# Reading a Nanobody Interface on an Antibiotic Biosynthesis Monooxygenase

One aspartate on a target helix drew the eye first, because two neighboring arginines of the binder both formed salt bridges with it. The target was an antibiotic biosynthesis monooxygenase from Phyllobacteriaceae, and the binder was a nanobody, a single antibody domain that makes most of its contacts through three loops, CDR1 to CDR3. Structures and outcomes alike were computed, not measured, so whether any of these designs truly binds remains unknown.

Target sequence: MTQQKQRDWDRAPCAFFWEYKVAPEKAAEFEAFYGASGRWAQLYSRSDAFIRTELFRDPDDPTRYRTGDYWKSRDSFLEFLRDYSDPYDELGAECNEISQERTSAGMLLVEV

Starting nanobody: EVQLVESGGGLVQAGGSLRLSCVASGIVKSSIFQAWYRQPPGNERDWVATIIRRNTFYADSVKGRFTVSRDNAKNTLYLQMNSLEPEDTATYYCWDGTNNIWGQGTLVTVSS

Here is the predicted structure of the unmutated complex.
Amino acid sequence: MTQQKQRDWDRAPCAFFWEYKVAPEKAAEFEAFYGASGRWAQLYSRSDAFIRTELFRDPDDPTRYRTGDYWKSRDSFLEFLRDYSDPYDELGAECNEISQERTSAGMLLVEV
Amino acid sequence: EVQLVESGGGLVQAGGSLRLSCVASGIVKSSIFQAWYRQPPGNERDWVATIIRRNTFYADSVKGRFTVSRDNAKNTLYLQMNSLEPEDTATYYCWDGTNNIWGQGTLVTVSS
């Protein structure tokens, strides 16, 4: 990979996506943390580089959710992690106490 | 150039344990965002675990049995795998999201 390609990845808009299985009785709790206006999105919004969180439900399987966290660049998310490390670590610890099933994770370049 | 090398794979009986290591060399950026993936024979690559700063996230299929951790002094990412099952047989890859690079993989074979 050339240095120019590496820089393009570092500065291109990206989304971090996750897939979850969520029992219907847990959906409200899940959305309070992971939804478009949830606690993670609220924390991310303290950075000018955060764009949005989107929440998707599978129309054929109401227990399947996907989230996308959109950032102006991968580098900007890494800056957020450095600049807001304490509240990030604290919210992560709270979420570890919440029962949830994750089935996949990844990162994509996106157009915003 | 940053390179990742996995090690610690091998043949192990069901119920056994292995610890995988992923050593990074030539680091340009602090590695605060890393993950493990695995590719079972004849199948697609699956997400296993992610560590972002101090927060760890696990695929439901490995939660409670696998532990991801880091040794920052050694620039090494670990995957401790306990209670191994034949379904855990795969080539395991580390991914460094800070530098967006993959290792070459280490094979884990779990026999009955």

Numbering ran sequentially along each chain and followed no antibody scheme. The aspartate was target Asp89, and its partners were binder Arg53 and Arg54 in CDR2. Around this charged patch lay a greasier surface. Binder Phe33 in CDR1 packed on target Phe16, Phe77 and Leu78, while binder Ile32 and Ile52 both met target Leu81. On the strands, binder Trp47 and Phe57 covered target Trp18 and Arg102. In CDR3, the backbones of binder Gly97 and Thr98 hydrogen-bonded to target Arg74. Each mutant below was built on the incumbent, the best design so far, and compared with it.

## Phe57Met

The first mutant changed one CDR2 residue, and its consequence for complex formation with the target was predicted to be a gain. It became the incumbent. Binder Phe57 had packed on target Trp18 and Arg102, and Met57 packed on the same two. Methionine is nonpolar, so it could plausibly keep a greasy contact there. The contacts did not explain why it did better than phenylalanine, especially as binder Thr50 lost its packing on Trp18.

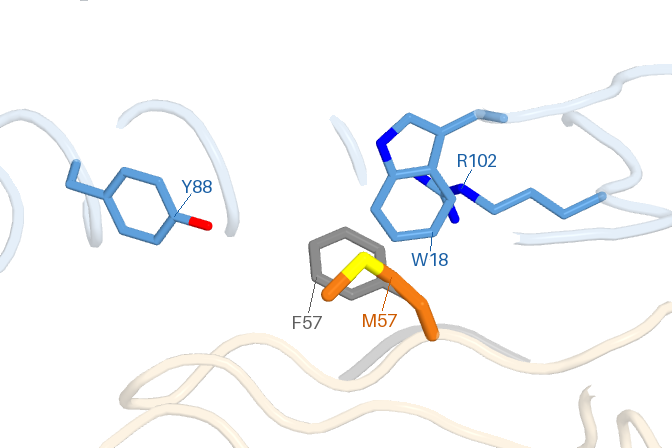
Phe57Met with target Trp18, Tyr88 and Arg102; the old side chain is gray, the new one orange and the target's residues blue. Dashes in these pictures mark polar contacts in a single prediction; the text goes by what most predictions agree on, which may be fewer bonds.

## Asn100Glu

This CDR3 mutant was expected to show weaker binding than the incumbent, which stayed in place. Binder Asn100 had made only slight contact with target Gln6, Trp9, Asp10 and Arg74. Glu100 packed on Arg74 but lost the other touches. A glutamate beside an arginine looks like an obvious improvement, yet the model showed no salt bridge between them. A likely reason for the loss is that the new charge was brought to the interface without being paired.

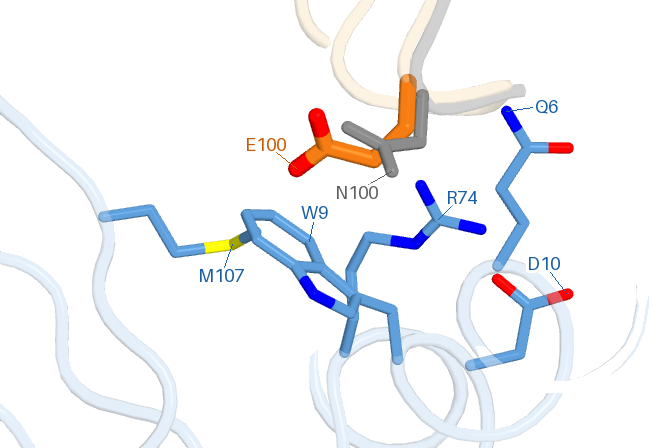
Asn100Glu with target Gln6, Trp9, Asp10, Arg74 and Met107.

## Phe33Tyr and Met57Gln

Two mutations were made together here, one in CDR1 and one in CDR2. With both in place, the association of the binder with the target seemed, by prediction, to deteriorate severely, and the incumbent was kept. Binder Phe33 had packed on target Phe16, Phe77 and Leu78, and binder Met57 on Trp18 and Arg102. The model could not place the mutant reliably, so there were no new contacts to read. Both mutations put polar groups where nonpolar ones had been, which may have hurt, but this mutant could not say which mattered more.

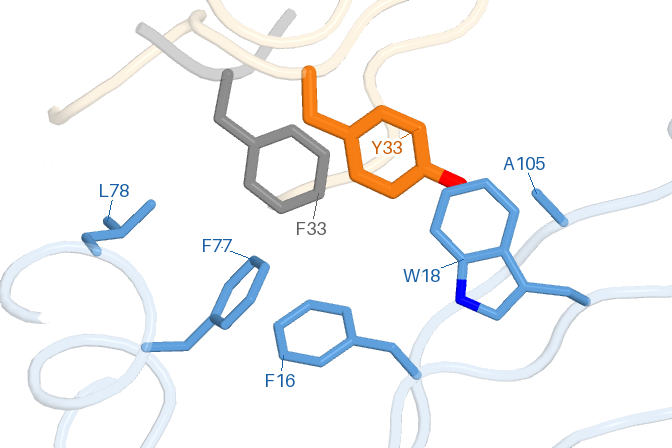
Phe33Tyr with target Phe16, Trp18, Phe77, Leu78 and Ala105.

## Phe33Tyr

Next, the CDR1 mutation was tried alone. Its predicted consequence for complex formation was a large loss, and the incumbent did not change. Tyr33 still packed on target Phe16 and Phe77 but no longer on Leu78. Binder Ile32 picked up Leu78, and binder Thr50 regained Trp18, neither of which rescued the design. Tyrosine is phenylalanine plus a hydroxyl, so the probable cost was a polar group in nonpolar surroundings. This mutation was therefore enough by itself for a large predicted loss, while the effect of Met57Gln remained unknown.

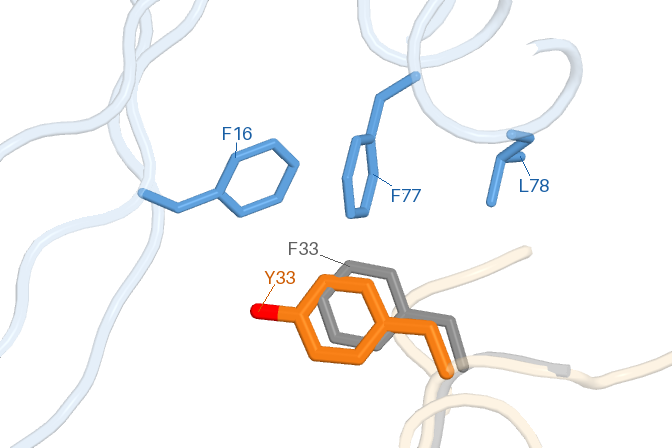
Phe33Tyr with target Phe16, Phe77 and Leu78.

## Asn99Ile

This CDR3 mutant was expected to bind about as well as the incumbent, and it was not carried forward. Binder Asn99 had only grazed target Arg74, and Ile99 did little more, touching Arg74 and Gln6 lightly. A side chain with so little contact probably had little influence, even when its character switched from polar to greasy.

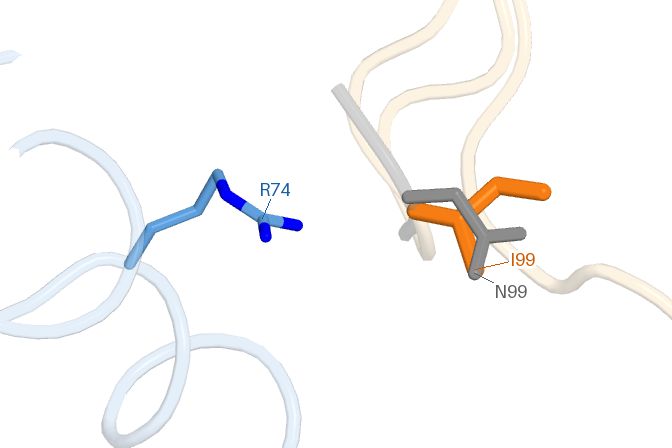
Asn99Ile with target Arg74.

## Asn55Asp

With this CDR2 mutation, association with the target seemed, in the prediction, to deteriorate badly, and the incumbent stood. Binder Asn55 had packed on target Gly92. The mutant gave no trustworthy placement, so its own contacts could not be examined. Asparagine and aspartate are nearly the same size, which makes charge the natural suspect: the mutation added a negative charge in a region where the target already carried acidic Asp89.

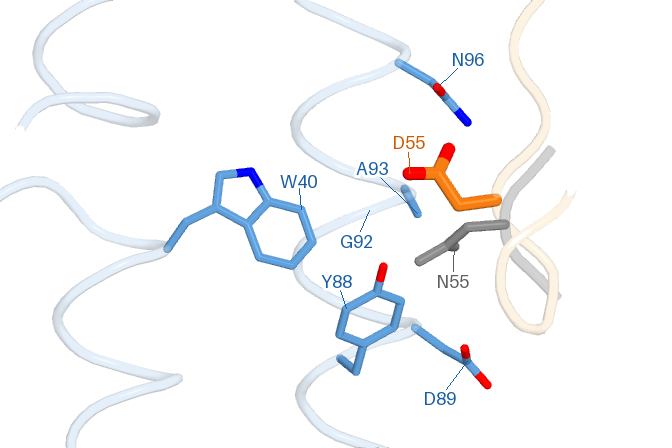
Asn55Asp with target Trp40, Tyr88, Asp89, Gly92, Ala93 and Asn96.

## Arg53Gly

Here one of the two arginines facing target Asp89 was removed, and the predicted consequence for complex formation was a large loss. The incumbent was retained. Binder Arg53 had packed on target Leu81 and Ser85 and formed a salt bridge with Asp89. Glycine has no side chain with which to do either, which probably accounts for much of the damage. The model had no dependable placement for this mutant.

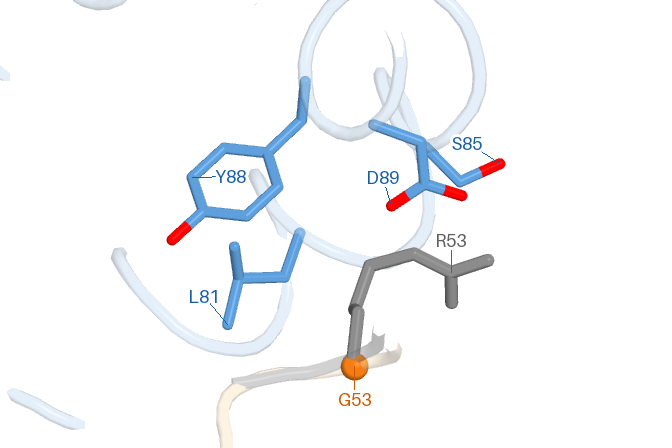
Arg53Gly, laid onto the earlier design's pose, with target Leu81, Ser85, Tyr88 and Asp89.

## Gly97Leu

This CDR3 mutant was predicted to show stronger binding than the incumbent, and it took over that role. Binder Gly97 had offered only a backbone hydrogen bond to target Arg74. Leu97 kept that bond and added packing on Phe16, Arg74 and Met107. The likely reason for the gain is that a nonpolar side chain now covered a largely nonpolar surface that glycine had left bare. Nearby, binder Ile32 gained Leu78 as Phe33 lost it, and binder Lys29 came close to Arg74, a pairing of like charges that did not prevent the improvement.

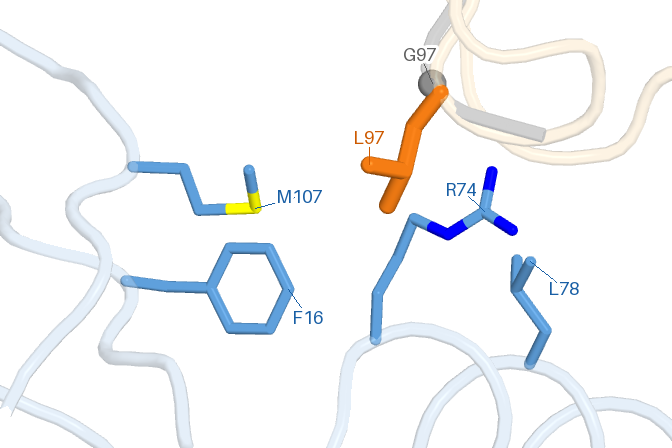
Gly97Leu with target Phe16, Arg74, Leu78 and Met107.

## Ile32Met and Arg53Asn

This mutant combined a CDR1 mutation with a CDR2 mutation. The association seemed, as modelled, to deteriorate, and the incumbent remained. Met32 kept the packing on target Leu81, gained Arg82 and lost Leu78. Asn53 hydrogen-bonded to Asp89 and to the backbone of Ser85, but the salt bridge and the packing on Leu81 were gone. Binder Arg54 gained a backbone hydrogen bond to Asp89, and binder Thr98 gained Leu78. Neutral asparagine cannot replace a charge pair, which may be part of the answer, though the two mutations were not separated.

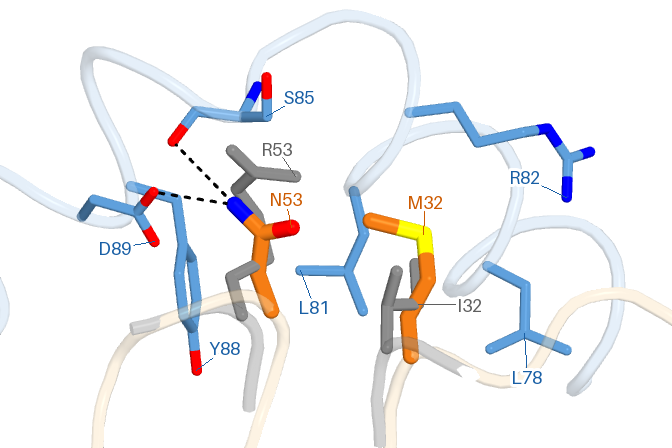
Arg53Asn and Ile32Met with target Leu78, Leu81, Arg82, Ser85, Tyr88 and Asp89.

## Ile52Gly

The predicted consequence of this CDR2 mutation for complex formation was a large loss, so the incumbent was unchanged. Binder Ile52 had packed on target Leu81 and Tyr88. Glycine removed that nonpolar side chain altogether, and the model could no longer place the binder with confidence. The lost greasy contact is the simplest explanation.

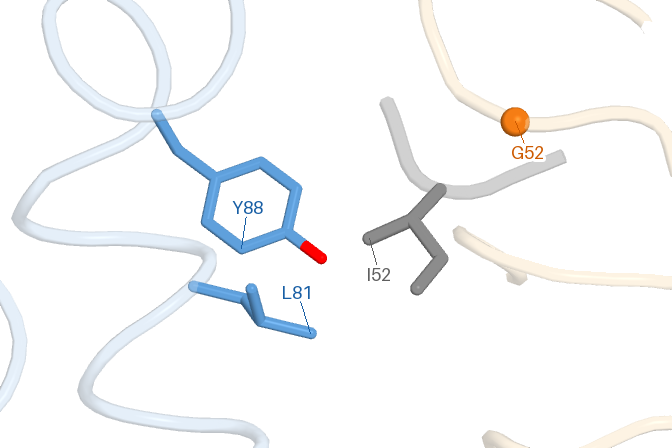
Ile52Gly with target Leu81 and Tyr88.

## Leu97Ala and Asn100Asp

Two CDR3 mutations were made together, and the mutant was expected to show weaker binding than the incumbent, which was kept. Ala97 retained the backbone hydrogen bond to target Arg74 but lost the packing on Phe16, Arg74 and Met107. Asp100 packed on Trp9 and Arg74 and did form a salt bridge with Arg74. Binder Ile32 also let go of Leu78, and Lys29 was no longer near Arg74. The new salt bridge evidently did not make up for whatever was lost. The smaller side chain at 97 is a plausible cause, but the pair was never split.

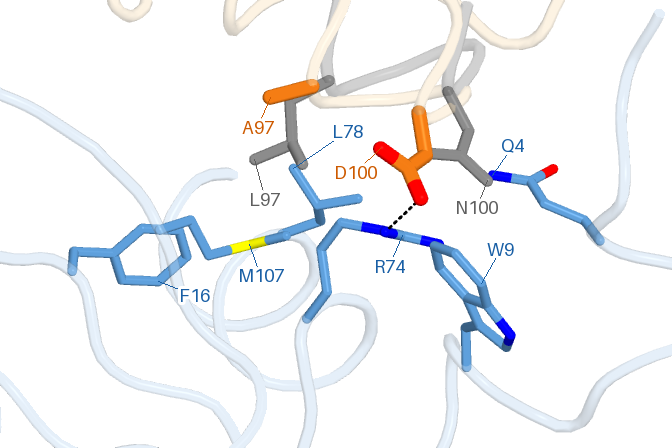
Asn100Asp and Leu97Ala with target Gln4, Trp9, Phe16, Arg74, Leu78 and Met107.

## Phe33Pro

With this CDR1 mutation, the association seemed, by prediction, to deteriorate severely, and the incumbent held its place. Binder Phe33 had been packing on target Phe16 and Phe77. Proline is smaller and not aromatic, so it probably could not fill the same role, and its rigid ring may also have disturbed the loop. No reliable placement came out of the model.

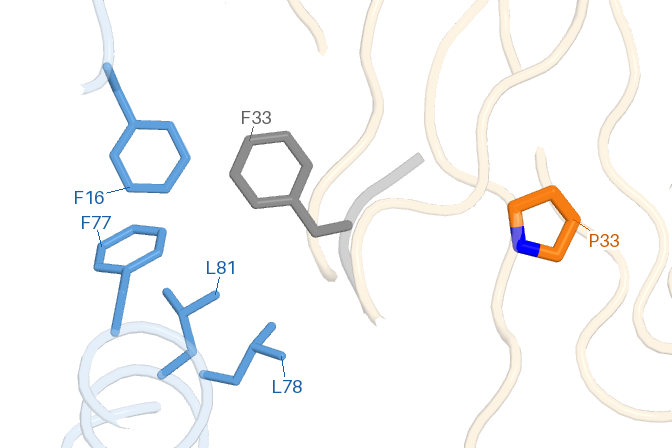
Phe33Pro, laid onto the earlier design's pose, with target Phe16, Phe77, Leu78 and Leu81.

## Ile32Leu

This mutation swapped one greasy CDR1 residue for another of the same size. Its predicted consequence for complex formation was no real difference, and the incumbent was not replaced. Leu32 still packed on target Leu81 but not on Leu78, while binder Thr98 gained Leu78 and binder Arg53 gained Tyr88. Similar size and polarity probably explain the even result.

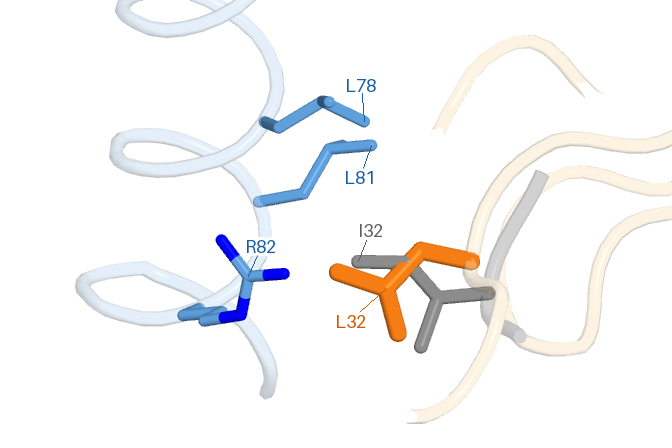
Ile32Leu with target Leu78, Leu81 and Arg82.

## Ile32Arg

At the same position, this mutant was expected to show far weaker binding than the incumbent, which therefore stayed. Arg32 packed on target Leu81 and Arg82, but the whole pose shifted. Binder Tyr37 lost its hydrogen bond to the backbone of Ala105, and binder Trp47 lost Trp18. Placing a positive charge against the target's own Arg82 was a likely source of trouble.

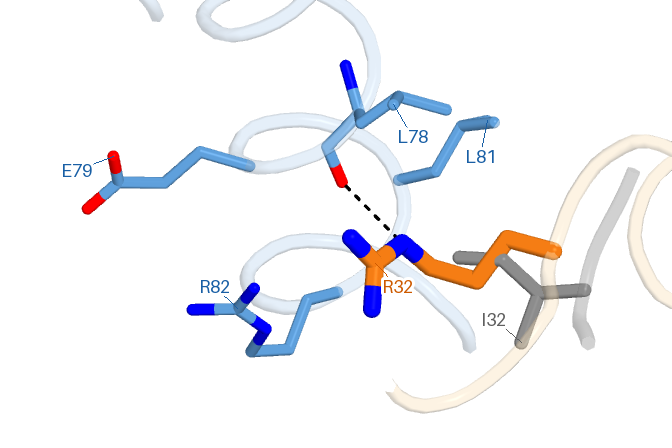
Ile32Arg with target Leu78, Glu79, Leu81 and Arg82.

## Ile32Leu and Asn99Tyr

The leucine in CDR1 returned, this time with a tyrosine in CDR3. With both mutations, association with the target seemed, in the prediction, to improve, and the double mutant became the incumbent. Leu32 packed on target Leu81 and Arg82. Tyr99 merely brushed Gln6 and Arg74. Elsewhere, binder Arg53 gained Tyr88, binder Leu97 gained Leu78, and Lys29 no longer sat near Arg74. Ile32Leu alone had made no real difference, but Asn99Tyr was not tested alone, so the gain belongs to the combination. The light contacts of Tyr99 did not explain it.

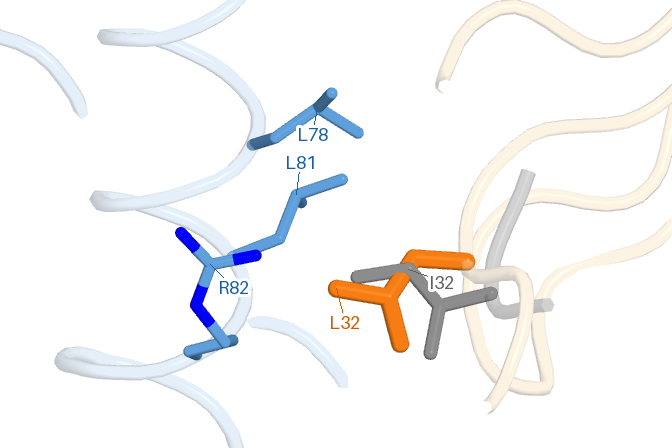
Ile32Leu with target Leu78, Leu81 and Arg82.

## Arg54Lys and Asn100Glu

This mutant joined a CDR2 mutation to a CDR3 mutation and was predicted to bind on par with the incumbent, which was kept. Lys54 still packed on target Asp89, but without the salt bridge that Arg54 had made. Glu100 lost Trp9 yet formed a salt bridge with Arg74, unlike the same glutamate in the earlier design. Binder Leu97 lost its backbone hydrogen bond to Arg74. One ionic contact gained and one lost may have roughly cancelled, though the separate effects were unknown.

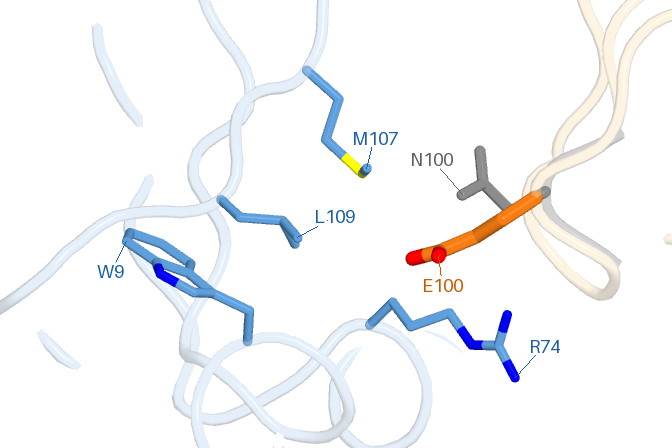
Asn100Glu with target Trp9, Arg74, Met107 and Leu109.

## Ile52Leu

The predicted consequence of this CDR2 mutation was a large loss, and the incumbent survived. Leu52 kept target Leu81 and Tyr88 and even added Trp18. Its neighbors fared worse: binder Trp47 lost Trp18, and binder Asp60 lost both its packing on Glu101 and its backbone hydrogen bond with Arg102. Leucine has isoleucine's size and polarity but a different shape, so shape was probably what mattered here.

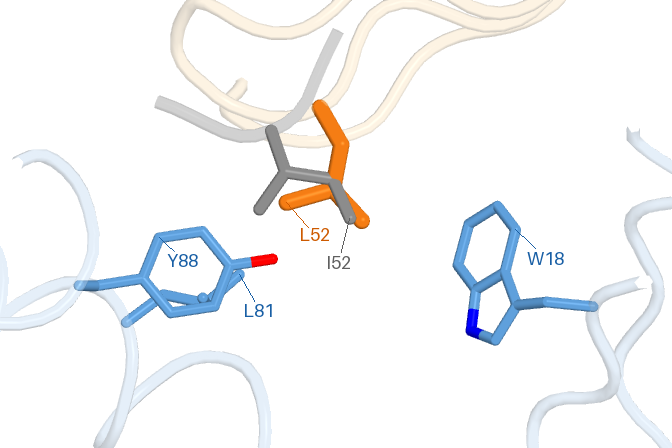
Ile52Leu with target Trp18, Leu81 and Tyr88.

## Asn55Asp and Tyr58Arg

Two CDR2 mutations were combined, and the mutant was expected to show far weaker binding than the incumbent. Asp55 still packed on target Gly92, and Arg58, like Tyr58 before it, only skimmed Arg102. Binder Thr98 lost its backbone hydrogen bond to Arg74. Asn55Asp had already brought a large predicted loss alone, so its added negative charge near Asp89 may again have been harmful. Tyr58Arg was never isolated.

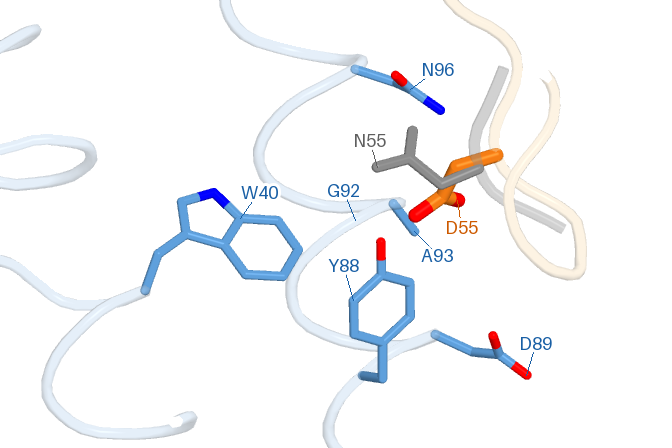
Asn55Asp with target Trp40, Tyr88, Asp89, Gly92, Ala93 and Asn96.

## The final design

The best design was thus the Ile32Leu and Asn99Tyr double mutant, which also carried Phe57Met and Gly97Leu. It was predicted to be far better than the starting nanobody.

Final nanobody: EVQLVESGGGLVQAGGSLRLSCVASGIVKSSLFQAWYRQPPGNERDWVATIIRRNTMYADSVKGRFTVSRDNAKNTLYLQMNSLEPEDTATYYCWDLTYNIWGQGTLVTVSS

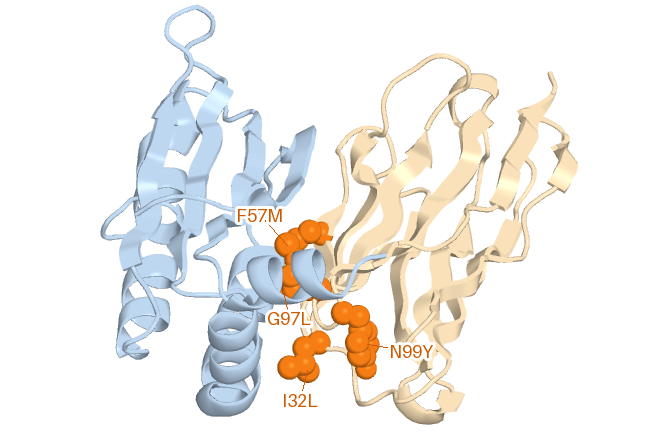
The whole final complex, with the target in pale blue, the binder in pale orange and the side chains that differ from the start as orange spheres.

## What this target wanted from a binder

The predictions favored a nonpolar core flanked by positive charge. At binder position 33 they favored phenylalanine against target Phe16 and Phe77; tyrosine and proline each brought a large predicted loss. At 52 they favored isoleucine against Leu81 and Tyr88, with neither glycine nor leucine an acceptable substitute. Position 32 was more forgiving, taking isoleucine or leucine equally well, but not arginine.

At 97, leucine was favored over glycine for covering Phe16, Arg74 and Met107, and alanine appeared only in a losing pair. At 57, methionine was favored over phenylalanine beside Trp18 and Arg102, for reasons the contacts left open.

For target Asp89, the predictions favored keeping arginine at 53. Lysine at 54 was tolerated, though only alongside another mutation. An acid at 55 was best avoided, since aspartate there accompanied a large loss both times.

Position 100 called for caution. An acid facing Arg74 never produced a predicted gain, even when a salt bridge formed. Position 99 touched the target lightly and accepted isoleucine without change; tyrosine there belonged to an improved pair, but its own share remained unknown.